# Reading a minibinder's interface with a short-chain dehydrogenase/reductase

An aspartate sits at the start of a β-strand in our target, a short-chain dehydrogenase/reductase (SDR) from Actinomycetes, offering a partner both backbone hydrogen bonds and a negative charge. Every structure here is a computer model, and whether a mutation strengthens, weakens or preserves binding is calculated, not measured.

Target sequence: MDHAGGLDVLVNNAGIFPRGTIEEMSLADFDRTLAVNVRAVFVAAKAAVRHLPAGGRIITIGSTLGERVARPGMSAYAASKAAVVGMSRAFARDLGARGITSVVVQPGPTDTDMNPADGPRAASTLALPAVGRHASPEDLAATVAHVAGAGGAFITGSVITVDGGVNA

Starting minibinder, 79 residues: MELYKIKLNGKVVALLIKIDGIPVAVLIFKDSKSRKEIAKKIFKQLAKFKGVPVEKIIKDFDIDSDLKDFDFLFKDLKI

The aspartate is target D8. The binder's third strand pairs with the target from D8 to A14, while its first helix lies against the target helix running from P137. Mutations always refer to the binder, and each step is built on, and compared with, the best design so far.

## Step 1: S32Y

True or false: S32Y would cost the binder some of its binding.

Prediction: False; binding is retained. Neither serine nor tyrosine makes steady target contact from this spot on the first helix, so the ring apparently has little to offer. We keep the starting design.

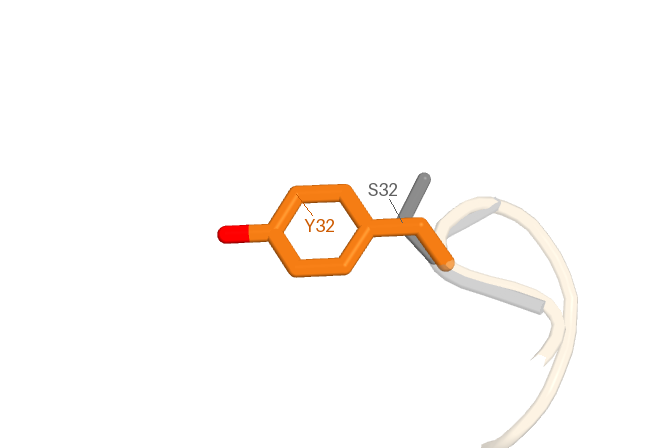
S32Y, with no target residue near enough to draw; close-ups show old side chains in gray, new ones in orange and target residues in blue. These views use one predicted model apiece and draw its polar contacts as dashes; the text follows the consensus of the predictions, so the two can differ.

## Step 2: F29P + R35K + F43Q + L77F

Does F29P + R35K + F43Q + L77F improve on the best design so far?

Prediction: No, binding declines. Proline, which lacks a backbone NH and suits strands poorly, only grazes the target where F29 lay against target A4 and L7. K35 keeps the salt bridge to target D8 but loses arginine's hydrogen bonds to the backbone of target G55 and A148. Q43 gives up target V11, N13 and L140, and F77 loses target K46. We cannot single out a cause, and we discard the set.

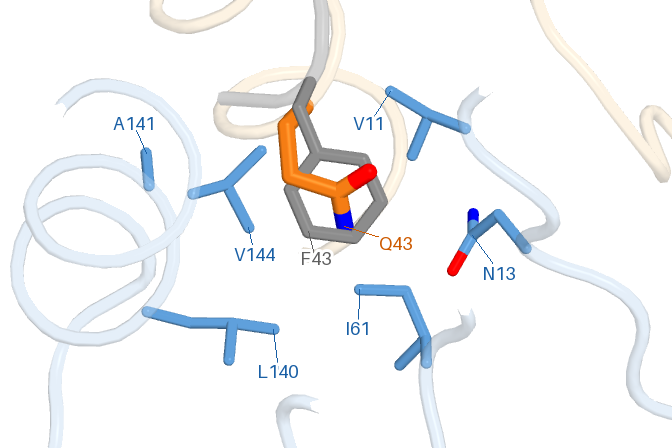
F43Q among target V11, N13, I61, L140, A141 and V144.

## Step 3: L27E

Suppose L27E is introduced. What happens to binding?

Prediction: It probably weakens. On the pairing strand, L27 nestles against target L7 and L10, while the glutamate variant cannot be placed reliably. Burying a charge among leucines is likely costly, so L27 stays.

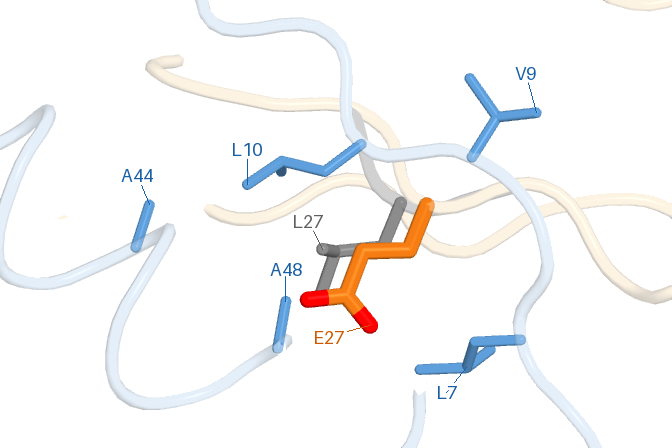
L27E with target L7, V9, L10, A44 and A48.

## Step 4: I19K

Does I19K retain, exceed or fall short of the binding of the best design so far?

Prediction: It exceeds it. On the second strand, I19 only brushes target A40, whereas lysine rests against it, perhaps using its long hydrocarbon stem. Binder M1 also reaches target A40 and V43, and binder K5 forms a salt bridge with target D2. We carry K19 forward.

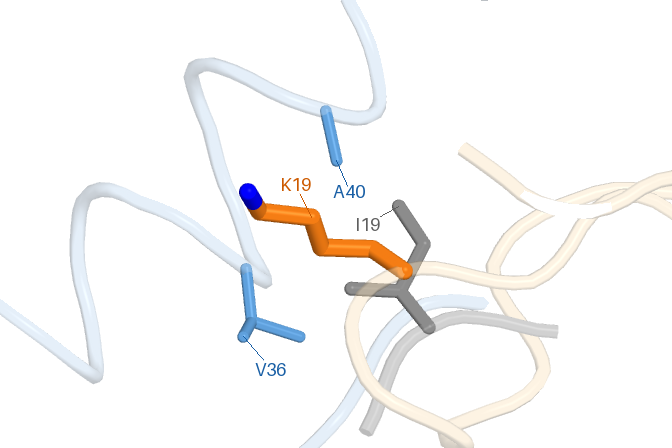
I19K beside target V36 and A40.

## Step 5: K36E + K40R + F43Q

Is K36E + K40R + F43Q expected to enhance or reduce affinity?

Prediction: Enhance it. All three lie on the first helix. E36 keeps lysine's contacts with target A145 and G149. R40 adds a salt bridge to target E138 and contact with target A142, plausibly helped by arginine's reach. Q43 leaves target V11 and N13 but touches A141 and V144. F43Q also appeared in step 2, so its own effect remains unclear. We keep all three.

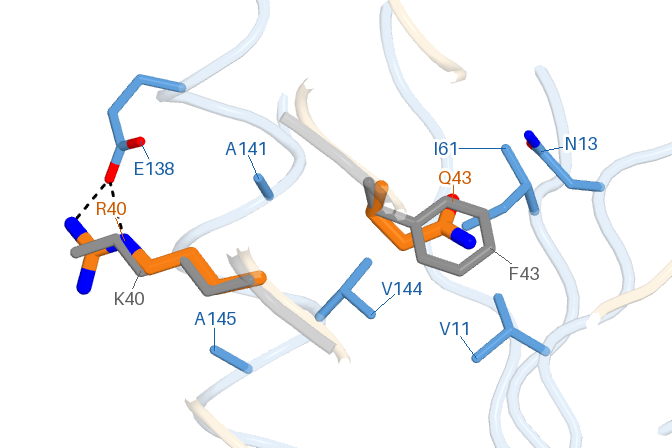
F43Q and K40R near target V11, N13, E138, A141, V144 and A145.

## Step 6: A25Q + K30G + S32Y + A47E

True or false: A25Q + K30G + S32Y + A47E would cost some binding.

Prediction: False; binding increases. Where A25 hardly reached the target, glutamine extends from the strand to target L10, N12 and A44, hydrogen-bonding to N12 and the backbone of A40. G30 shifts a backbone hydrogen bond from target G6 to D8. Y32 now meets target G149 and A150, unlike in step 1, and E47 adds target L140 to its contact with P137. The credit belongs to the group, which we adopt.

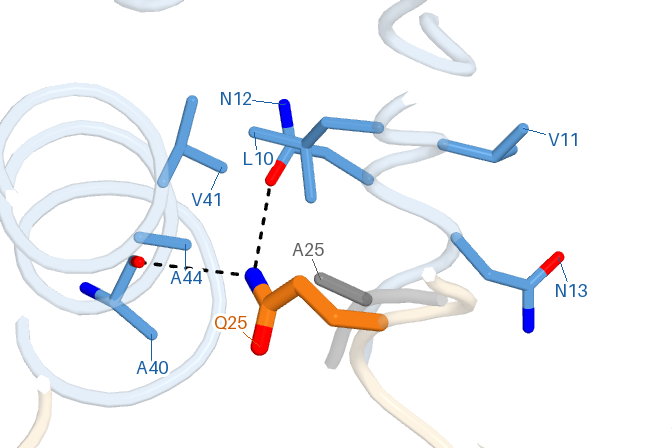
A25Q with target L10, N12, A40 and A44.

## Step 7: Q25V + F29T + K44W

Does Q25V + F29T + K44W bind better than the best design so far?

Prediction: No, binding is on a par. V25 loses glutamine's hydrogen bonds, keeping only target A44. T29 trades ring contacts for a hydrogen bond to the backbone of target G6, and W44 touches target E138 without lysine's salt bridge. Either the lost interactions are dispensable or the changes offset one another. We keep none.

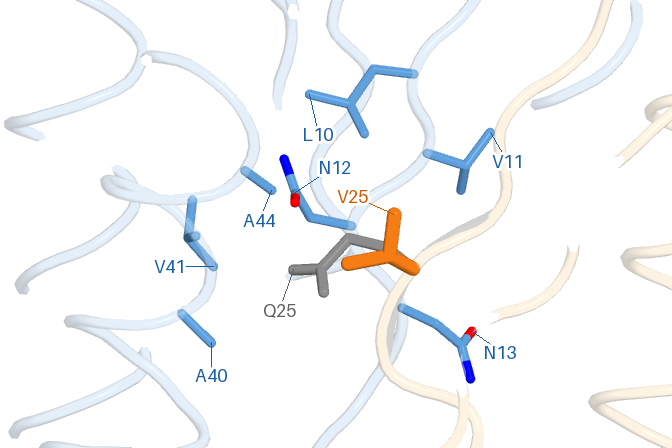
Q25V with target L10, N12, A40 and A44.

## Step 8: V52N

Suppose we introduce V52N. What becomes of binding?

Prediction: It likely improves. Neither residue at this loop position holds a target contact, so the interface offers no explanation. Asparagine may simply suit the loop better. N52 joins the design.

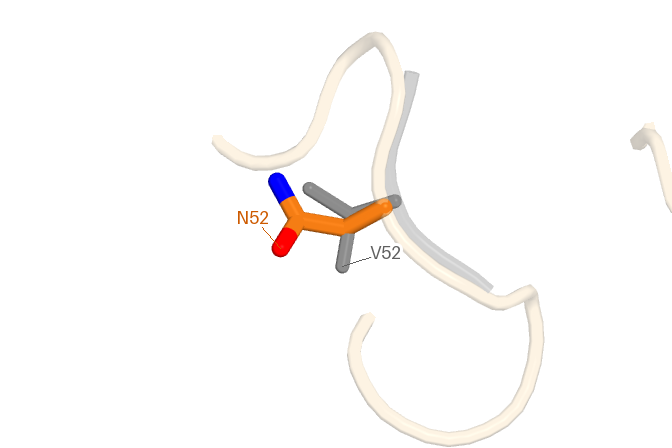
V52N, with no target residue close enough to show.

## Step 9: E37R

Does E37R retain, exceed or fall short of the binding of the best design so far?

Prediction: It retains it. This first-helix position makes no steady target contact with either charge, which probably explains its tolerance. E37 stays.

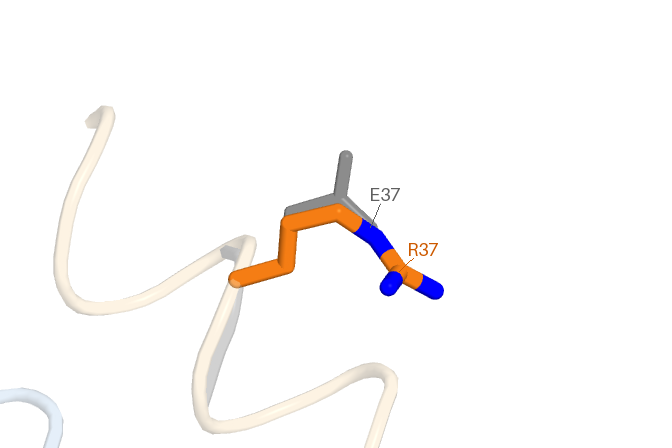
E37R, with no target residue in drawing range.

## Step 10: V26K

Is V26K expected to enhance or reduce affinity?

Prediction: Reduce it sharply. V26 pairs its backbone with target V11 in the middle of the strand, and with lysine no dependable binding arrangement emerges. Valine favors strands, and a long, charged replacement may disturb the strand or the packing around it. We keep V26.

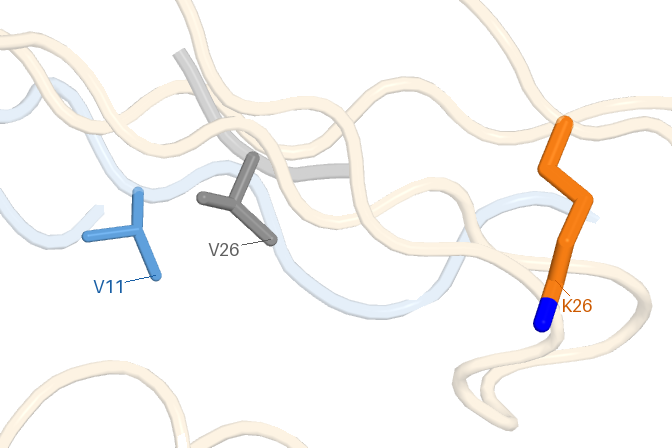
V26K near target V11, with the variant laid onto the earlier design's pose.

## Step 11: L15E

True or false: L15E would cost the binder some binding.

Prediction: True, some is lost. L15, on the second strand, has no steady target contact, while glutamate hydrogen-bonds to target H3. Yet binder L27 loses target L10, and binder F72 loses target H51. Leucine may support the fold that positions them, so a new hydrogen bond need not be a net gain. L15 stays.

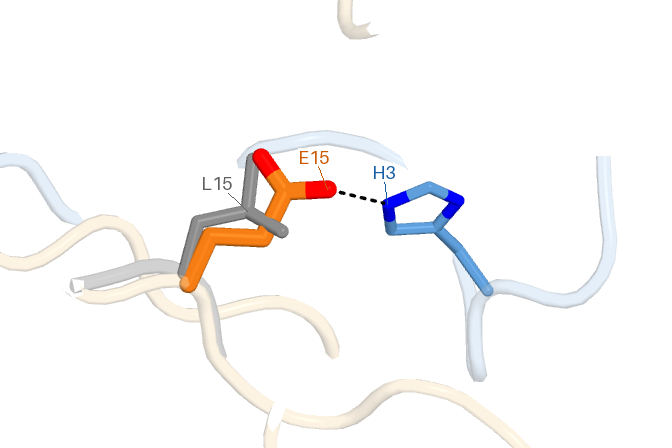
L15E beside target H3.

## Step 12: V24S

Compared with the best design so far, does V24S improve binding?

Prediction: No, it is about level. Serine preserves the backbone pairing with target N13 and extends it to A14, while binder Q25 loses its bond to target A40. Position 24 seems to work mainly through its backbone. We stay with valine.

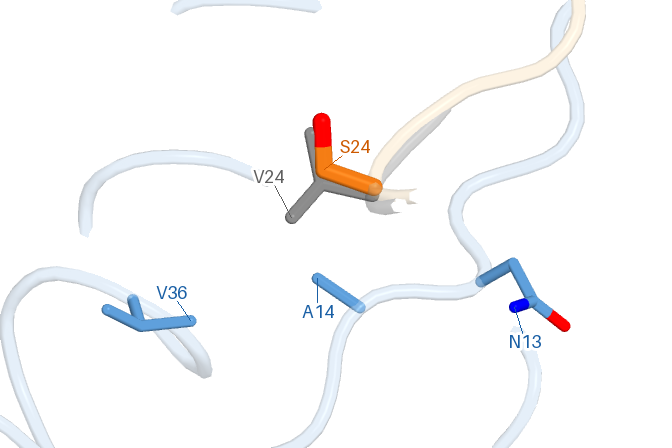
V24S with target N13, A14 and V36.

## Step 13: Q25I + V26D + L27F

Suppose Q25I + V26D + L27F enters the pairing strand. What happens?

Prediction: Binding probably weakens greatly. I25 loses glutamine's hydrogen bonds, while F27 still meets target L7 and L10. D26 keeps its pairing with target V11 and even adds a hydrogen bond to target N13. Step 10 makes a charge at 26 the natural suspect, though it is not isolated here. We drop all three.

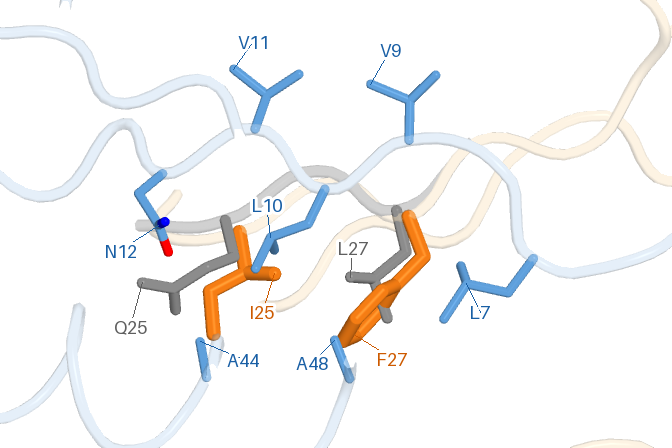
Q25I and L27F near target L7, L10, N12 and A44.

## Step 14: I22S

Does I22S retain, exceed or fall short of the binding of the best design so far?

Prediction: It falls short. I22 lies against target I16 at one end of the pairing strand, whereas serine merely skims target V36. Binder P23 also loses its backbone hydrogen bond to target N13, suggesting that the nonpolar contact holds this end down. I22 stays.

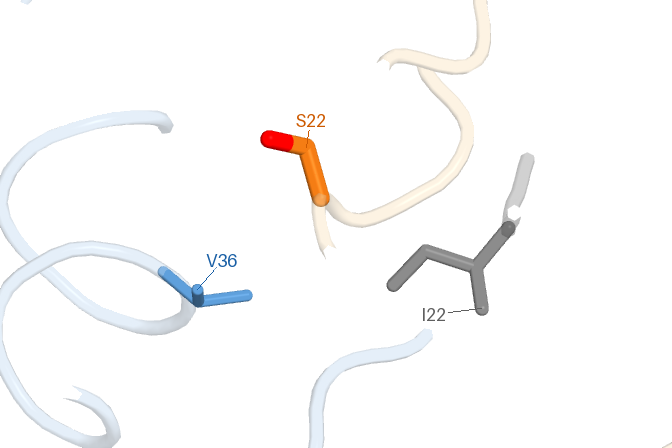
I22S near target V36, with the old binder laid onto the new pose.

## Step 15: L3V

Is L3V expected to enhance or reduce affinity?

Prediction: Reduce it, by a large margin. Neither side chain on this first strand steadily touches the target, so contacts do not explain the result. The shorter valine might leave the binder's own core poorly filled. We keep L3.

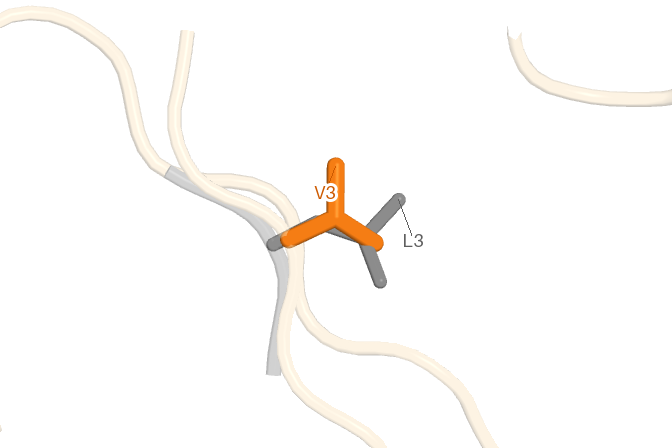
L3V, with no target residue near enough to appear.

## Step 16: L15E + K33E + E37R

True or false: L15E + K33E + E37R would cost some binding.

Prediction: True, binding falls. E15 again hydrogen-bonds to target H3, while helix positions 33 and 37 make no steady target contact before or after. Steps 9 and 11 point to L15E as the likely cause, although K33E is untested alone. We discard the set.

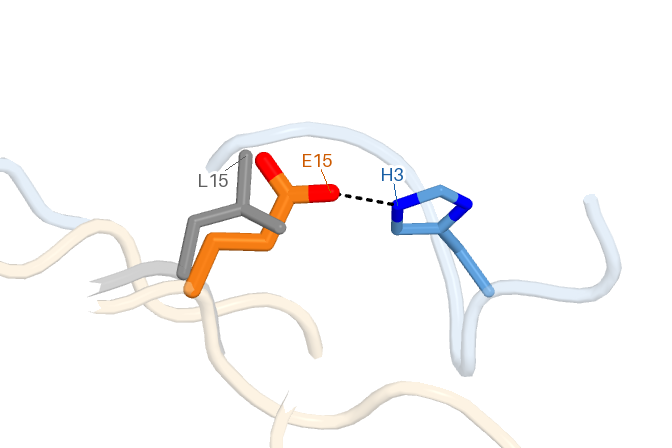
L15E next to target H3.

## Step 17: V24F + R40N + I79V

Does V24F + R40N + I79V improve on the best design so far?

Prediction: No, binding declines. F24 adds contacts with target A14 and V36, and V79 keeps the backbone hydrogen bond to target R39. The shorter N40 loses the salt bridge to target E138 and contact with A141 and A142. That loss is a plausible but unproven cause, and we adopt none of these.

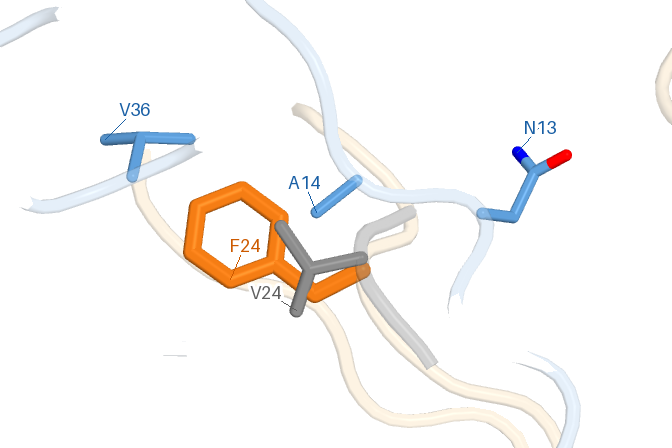
V24F with target N13, A14 and V36.

## What does this target want?

The best design comes from step 8 and is predicted to bind far better than the start. It carries I19K + A25Q + K30G + S32Y + K36E + K40R + F43Q + A47E + V52N.

Final sequence: MELYKIKLNGKVVALLIKKDGIPVQVLIFGDYKSREEIARKIQKQLEKFKGNPVEKIIKDFDIDSDLKDFDFLFKDLKI

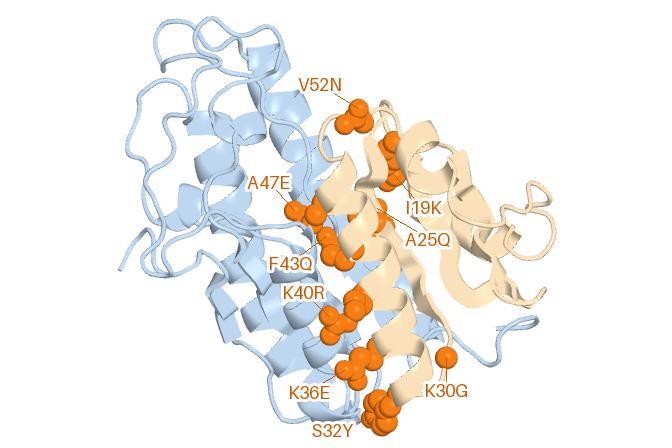
The final complex, with the target pale blue, the binder pale orange and side chains that differ from the start as orange spheres.

The predictions favor a binder strand paired with target D8 to N13, with nonpolar I22 against target I16, valine at 26, and L27 against target L7 and L10. Position 24 accepts a small polar residue. Q25 supplies hydrogen bonds, though they may be replaceable.

On the binder's first helix, the favored design sets long, positive side chains opposite acids: R35 at target D8 and R40 at target E138. Y32, Q43 and E47 cover more of the target's helix. Support for these residues comes from grouped mutations.

Elsewhere, the models prefer lysine at binder position 19 and asparagine at 52. They disfavor charges at binder positions 15, 26 and 27, and shrinking I22 or L3. Even a residue with no steady target contact can matter greatly to predicted binding.